# Side-chain swaps in a minibinder against a MIP18 family-like protein

The target is a bacterial MIP18 family-like domain-containing protein.

Target sequence: MDETTDPYRAATGDTAPEPQAATAPAPQAYESWRPDEDIDSHTIKQEEGEPLIGDIVDAIRTVFDPEIPVNIYDLGLIYAIDSRKDGSVKIEMTLTAPGCPVAEDIPIWVRDAVVKVDGTTDIDVEIVWDPPWEPSMMTDYAKIELGIY

Starting binder sequence: SAAYMERMFERMMEKYREFVRETAGEEGAEEKLQALYELFERAVREMAASPEEAEYYLRRVRERAAEIRAQ

Folding the sequences together gives this model.
């Protein structure tokens, strides 16, 4: 009778070696960001080579709305960023109005900016229209830039 | 990035200079300037990559705002 070990410790001394199952790749962990979260929680690398959401946000901050002199992150146009350890990045974003003449161009500009971030491999930018954008989504910096204070 | 923070700082100071001019002589101007300063503090803390960077830019905002008000 082998009762000298706690149940959780018996696995180390009494158990036949675990047979190795055929390896199926685990789903890759990913990091997602939404506009109600602080960027600071996403600026520390968890593993070598993965893109940081903070760096992705910095890249997005270089993209400007052609009619409103504020970058599209500070306008509140980014609804979600999903970043995977393999470097794939998905970005959901909107525009200030559905009839914007540059609607086709802005996702391209975003992709061109984000592809420069270390560790990115595949960038998917999707325009979504729900919820509709509204001015309350802007950051404090955007309000400063636009004189709303 | 450091370049982004520097651009943001310069834009905030430009807006501060404009706001000082716009509120000059108004009743309650000092209260409005304090509210704008507090908005600047929130923006700096929101965007800075570290507490050290935030404190650096908060000091620069304070110093530059004082220079602007002295003009």
């Amino acid at each position: 009778m082998d009762e000298t070990t706690d149940p959780y410790r018996a696995a180390t001394g009494d158990t036949a070696p675990e047979p190795q199952a055929a390896t199926a790749p685990a789903p890759q962990a990913y990091e997602s960001w939404r506009p109600d979260e602080d960027i600071d929680s996403h600026t520390i690398k968890q593993e070598e080579g993965e893109p940081l959401i903070g760096d992705i946000v910095d890249a997005i901050r270089t993209v400007f709305d052609p009619e409103i002199p504020v970058n599209i992150y500070d306008l509140g146009l980014i609804y979600a960023i999903d970043s995977r350890k393999d470097g794939s990045v998905k970005i959901e974003m909107t525009l200030t109005a559905p009839g914007c003449p540059v609607a086709e161009d802005i996702p391209i500009w975003v992709r061109d900016a984000v592809v420069k971030v270390d560790g990115t491999t595949d960038i998917d930018v999707e325009i979504v229209w729900d919820p509709p954008w509204e001015p309350s989504m802007m950051t404090d910096y955007a309000k400063i830039e636009l004189g709303i204070y | 990035s450091a370049a982004y923070m520097e651009r943001m700082f310069e834009r905030m100071m430009e807006k501060y200079r404009e706001f000082v001019r716009e509120t000059a002589g108004e009743e309650g101007a000092e209260e409005k300037l304090q509210a704008l300063y507090e908005l600047f503090e929130r923006a700096v803390r929101e965007m800075a990559a570290s507490p050290e960077e935030a404190e650096y830019y908060l000091r620069r905002v304070r110093e530059r705002a004082a220079e602007i008000r002295a003009q």

All structures and binding effects described here are computational predictions, with no experimental measurements behind them.

## A43D

Swapping binder Ala43 for aspartate makes predicted affinity far lower than that of the starting design, which serves as the baseline. The alanine, on helix 2, only grazes target Asp140, Tyr141 and Ile144, and with aspartate there the binder can no longer be placed reliably. A likely reason is that the new carboxylate would have to shed water beside two largely nonpolar side chains while facing another negative charge. Ala43 stays.

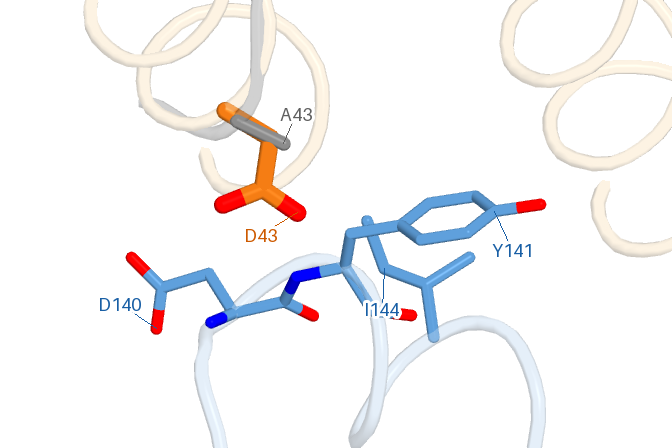
A43D laid onto the earlier design's pose, with the old side chain in gray, the new one in orange, and target Asp140, Tyr141 and Ile144 in blue. The close-ups each come from a single predicted structure, whose polar contacts are dashed; the text counts only contacts that most of the models share.

## Y4F and E46H

The variant combining Y4F and E46H is expected to be a much weaker binder. In the baseline, binder Tyr4 on helix 1 lies against target Arg61 and hydrogen bonds to target Asp74, while binder Glu46 on helix 2 sits near the like charge of target Asp140. Phenylalanine lacks the bonding hydroxyl, and histidine replaces the acid with a ring. The resulting complex is too uncertain to show which change matters, and neither is kept.

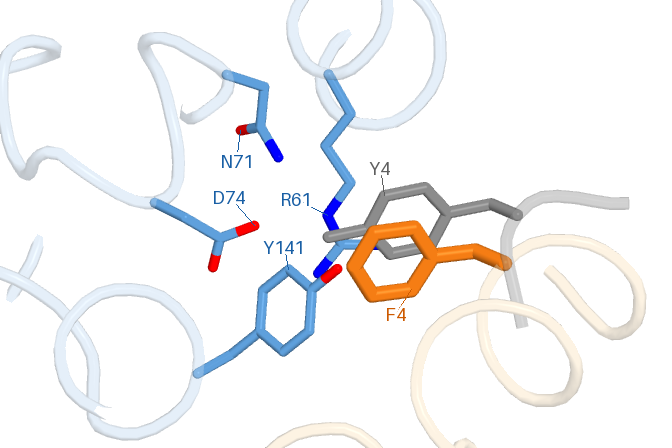
Y4F with target Arg61, Asn71, Asp74 and Tyr141.

## F19L

The F19L swap on helix 1 is predicted to be neutral. Binder Phe19 rests against Tyr149 in a target loop, whereas the smaller leucine only just reaches it. Giving up this ring-to-ring contact has little effect, which suggests that the position does not need an aromatic side chain. The baseline keeps Phe19.

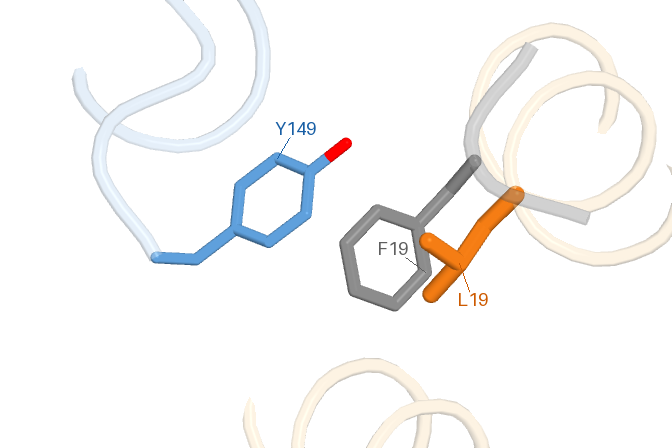
F19L beside target Tyr149.

## K15R

With K15R, computed binding goes down sharply. Binder Lys15, on helix 1, lies along target Ile144 and Glu145 and donates a hydrogen bond to the backbone of the latter. Arginine preserves the positive charge, yet no dependable binding mode emerges. Its broad, flat guanidinium group may fit poorly where the slimmer lysine sits, so even a conservative swap can be costly. Lys15 is retained.

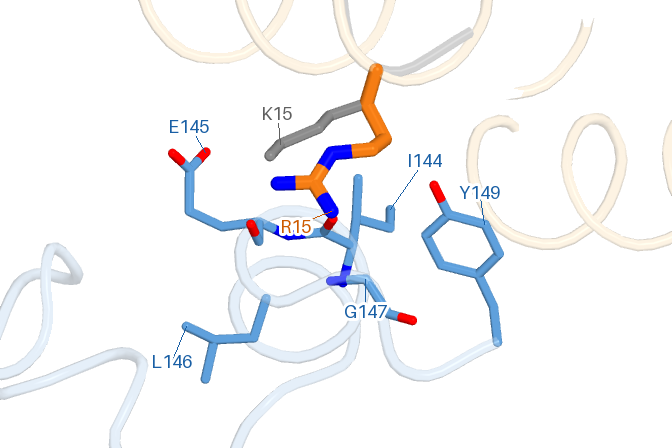
K15R laid onto the earlier design's pose, with target Ile144, Glu145, Leu146, Gly147 and Tyr149.

## E46N

The E46N variant is predicted to bind far more weakly. Because binder Glu46 is close to target Asp140, a neutral amide should in principle relieve repulsion, but the binder's position on the target becomes uncertain instead. The contacts do not explain this result, and the swap is dropped.

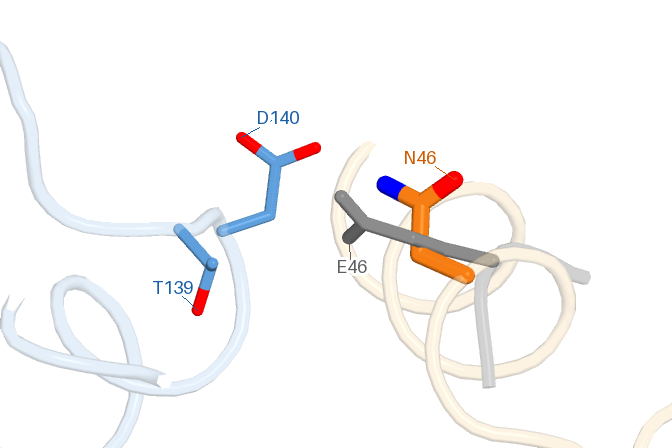
E46N near target Thr139 and Asp140.

## E46L

Leucine at the same binder position, E46L, is also predicted to be strongly deleterious. It removes the negative charge near target Asp140 and again leaves no well-defined complex. Leucine suits helices, so asparagine's poor helix propensity cannot account for both results. The glutamate may contribute something else, perhaps to the binder's own charge balance, and it remains in the baseline.

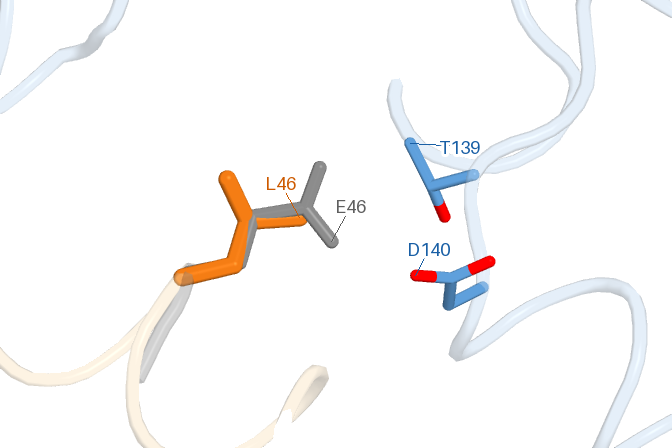
E46L superimposed on the earlier design's pose, near target Thr139 and Asp140.

## M8L and M12Q

Predicted affinity is much lower when M8L and M12Q are made together on helix 1. Both binder methionines touch target Tyr141, and Met12 also reaches target Ile144. Leucine is shorter and branched, while glutamine brings a polar amide to a hydrophobic contact. Either could spoil the fit, but the variant has no trustworthy bound structure and the effects cannot be separated. Both methionines stay.

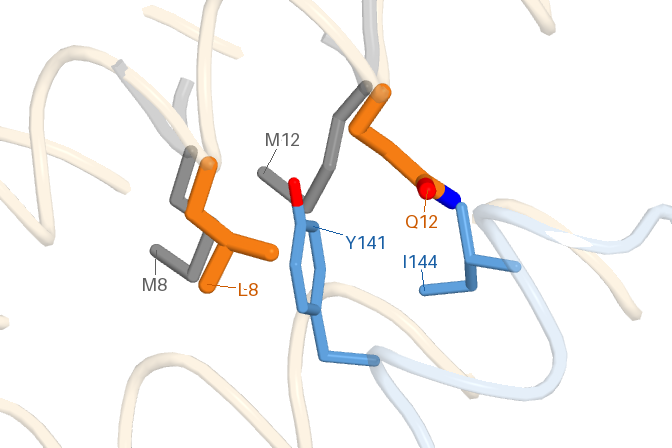
M8L and M12Q laid onto the earlier design's pose, with target Tyr141 and Ile144.

## F40Y

The F40Y variant is expected to be a weaker binder than the baseline. Binder Phe40, on helix 2, makes a nonpolar contact with target Ile144. Tyrosine adds only a hydroxyl, but the binder's placement becomes doubtful. The extra length or polarity is plausibly unwelcome next to a side chain that cannot hydrogen bond. The swap is set aside.

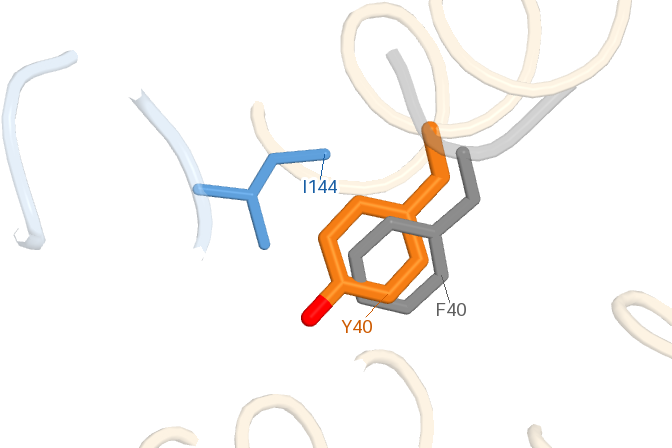
F40Y beside target Ile144.

## L36Y and R42E

Pairing L36Y with R42E on helix 2 sends computed binding steeply down. In the baseline, binder Leu36 meets target Tyr149, and binder Arg42 forms a salt bridge with target Asp140. The charge reversal would turn that attraction into repulsion, and tyrosine could crowd the space that leucine occupies. With no reliable complex and neither swap made alone, both explanations remain open. The baseline is unchanged.

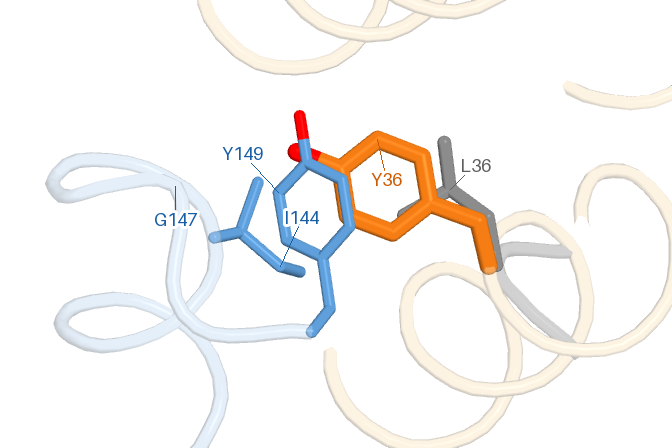
L36Y overlaid on the earlier design's pose, with target Ile144, Gly147 and Tyr149.

## A43V

A43V leaves predicted affinity about the same. Valine presses against target Asp140 and Tyr141, which the binder's alanine only brushes. Elsewhere, however, binder Leu39 loses its contact with target Tyr149, and binder Met47 parts from target Tyr141. The local gain appears to be offset by these losses. A small nonpolar group is tolerated here far better than aspartate, but it brings no advantage, so Ala43 is kept.

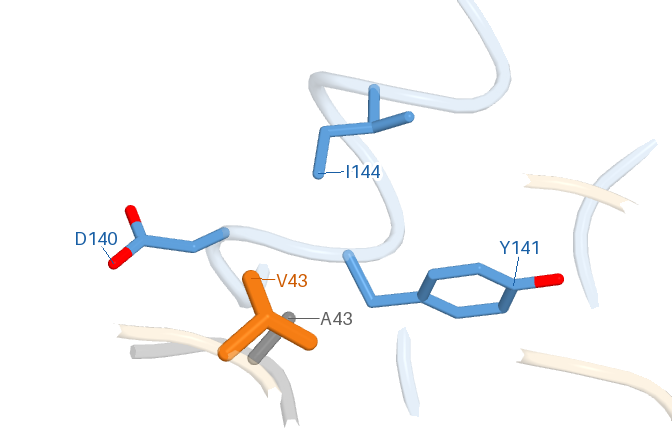
A43V with target Asp140, Tyr141 and Ile144.

## L39F and E46L

A variant carrying L39F and E46L is predicted to bind much more weakly. Binder Leu39, on helix 2, nestles among target Asp140, Ile144 and Tyr149, where a rigid ring might be hard to accommodate. However, E46L alone already causes a large predicted loss and the same uncertainty about how the binder sits. The pair therefore says little about phenylalanine at position 39, and neither swap is adopted.

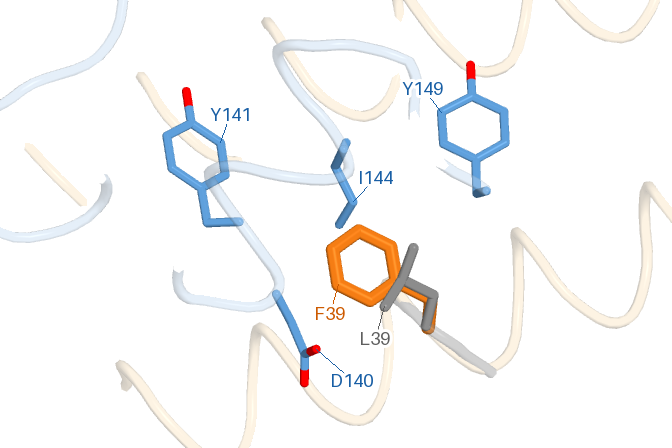
L39F laid onto the earlier design's pose, among target Asp140, Tyr141, Ile144 and Tyr149.

## R11Q and K15N

Together, the helix 1 swaps R11Q and K15N are predicted to be highly deleterious. Binder Arg11 forms a salt bridge with the side chain of target Glu145, and binder Lys15 hydrogen bonds to its backbone. Shorter, neutral amides remove both positive charges, and no convincing bound arrangement is found. Lost charge and reach around this glutamate are a reasonable explanation, although the share of each swap is unknown. Both basic residues remain.

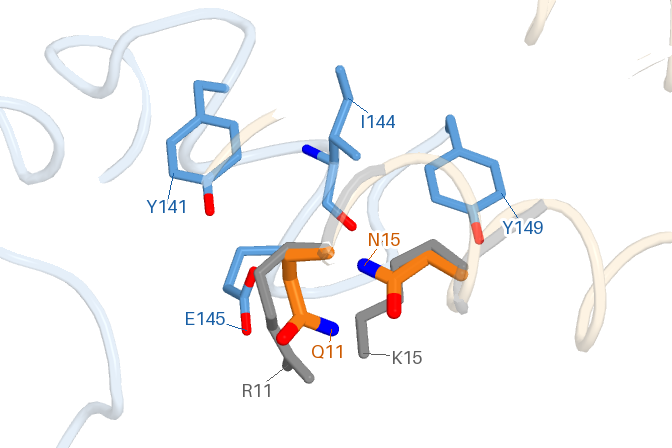
K15N and R11Q superimposed on the earlier design's pose, with target Tyr141, Ile144, Glu145 and Tyr149.

## F19W and R42Q

With F19W and R42Q, predicted affinity is far lower. Tryptophan enlarges the binder ring that meets target Tyr149, and glutamine cannot reproduce the salt bridge from binder Arg42 to target Asp140. The new contacts cannot be read with confidence. Both variants that replace Arg42 fare badly, which hints that the bridge matters, but each includes a second swap that could be responsible. This pair is discarded.

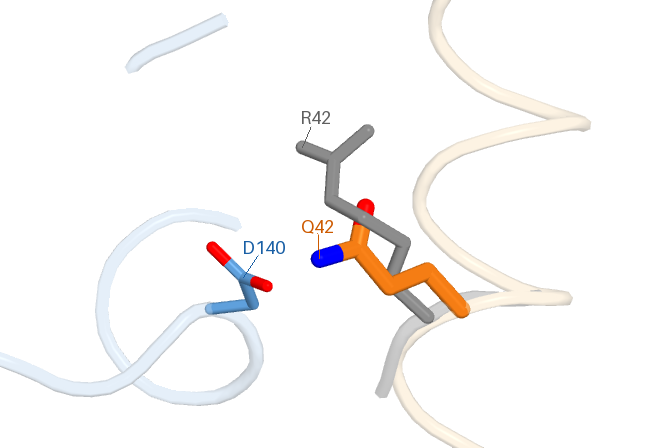
R42Q laid onto the earlier design's pose, beside target Asp140.

## F40I

The F40I variant is predicted to bind more tightly. Binder Ile40 contacts target Ile144, just as the phenylalanine does. Elsewhere, binder Arg42 comes near the like charge of target Lys143, which would not ordinarily help, so the contacts offer no clear explanation. Taken with F40Y, the result suggests that a compact aliphatic side chain fits here better than an aromatic one. This variant becomes the baseline.

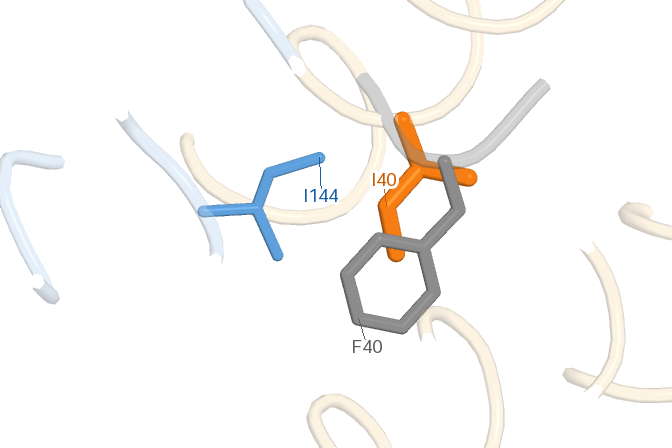
F40I beside target Ile144.

## Y4M and F19V

Adding Y4M and F19V to the F40I baseline makes computed binding go up by a large margin. Binder Tyr4 lies against target Arg61, whereas Met4 touches both Asp58 and Arg61 of the target. Binder Val19 maintains the contact with target Tyr149. The binder also shifts on the target, and its Met8 now reaches target Arg61.

A flexible methionine and a smaller valine may let helix 1 settle more closely, although neither swap can be credited alone. Both are carried into the new baseline.

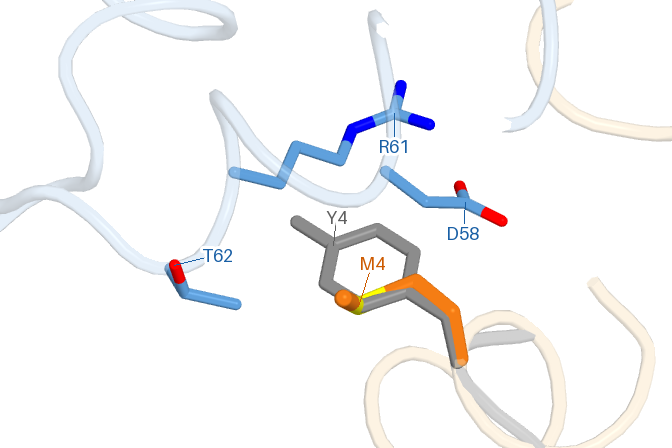
Y4M with the old binder laid onto the new pose, showing target Asp58, Arg61 and Thr62.

## M4H

Against this baseline, M4H is predicted to be deleterious. Histidine at binder position 4 still touches target Asp58 but loses methionine's contact with target Arg61. Its short, polar ring is probably less able to lie along the arginine's hydrocarbon stem. Met4 stays.

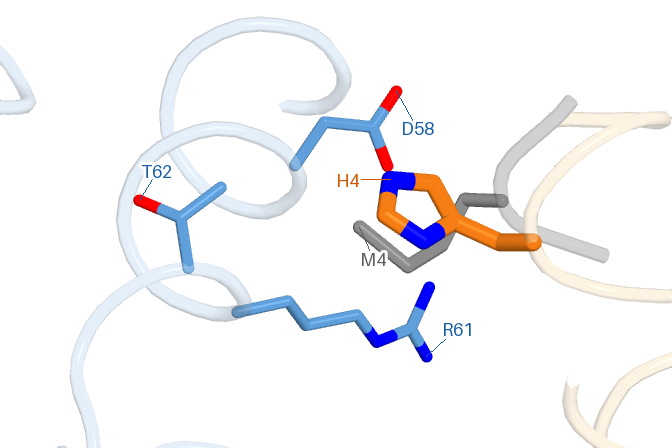
M4H with target Asp58, Arg61 and Thr62.

## V19K

With V19K, computed binding is essentially unchanged. Like valine, the lysine leans on target Tyr149, presumably through its methylene groups. Binder Lys15 regains a hydrogen bond to the backbone of target Glu145, without an evident net benefit. Position 19 again appears permissive, and the baseline keeps Val19.

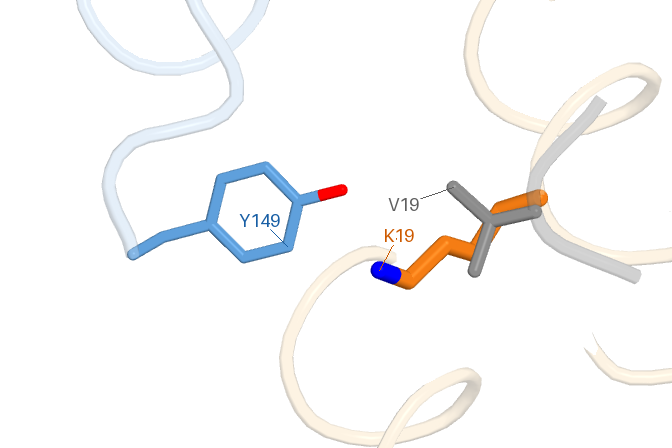
V19K beside target Tyr149.

## The final design

The best design in the series carries Y4M, F19V and F40I. Its interface is modelled with confidence, and it is expected to be a much stronger binder than the starting design.

Final binder sequence: SAAMMERMFERMMEKYREVVRETAGEEGAEEKLQALYELIERAVREMAASPEEAEYYLRRVRERAAEIRAQ

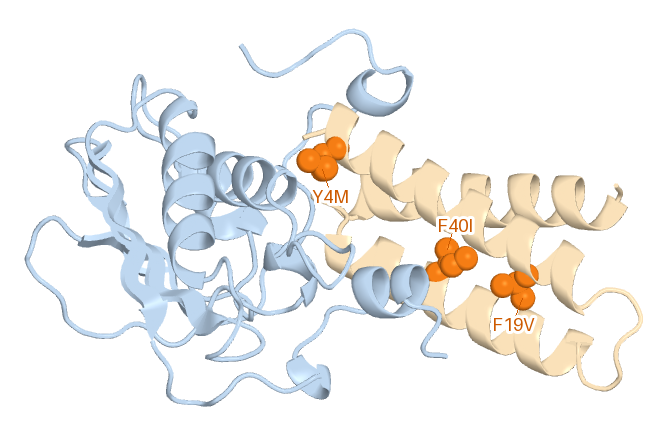
The whole final complex, with the target in pale blue, the binder in pale orange, and the side chains changed by Y4M, F19V and F40I as orange spheres.

## What this target wants from a binder

The predictions favor a nonpolar face, spread over two helices, that covers target Tyr141, Ile144 and Tyr149. Binder Met8, Met12 and Met47 meet target Tyr141, while binder Met12, Leu36, Leu39 and Ile40 gather around target Ile144, with the leucines extending to Tyr149. Binder position 40 does better with isoleucine than with either aromatic residue tried. Position 43 suits a small nonpolar side chain, and aspartate there is strongly disfavored.

Charged residues border this face. The models favor keeping binder Arg11 and Lys15 at target Glu145, and binder Arg42 at target Asp140, although the evidence for both arginines comes from paired swaps. Single swaps argue against arginine at binder position 15, and against replacing binder Glu46 with asparagine or leucine despite its acidic neighbor on the target.

Near the start of helix 1, the preferred binder has methionine at position 4, reaching target Asp58 and Arg61, where histidine does less well. Its advantage over tyrosine is seen only together with Val19. Binder position 19, beside target Tyr149, appears the most accommodating, since leucine can stand in for phenylalanine, and lysine for valine, with little change in predicted affinity.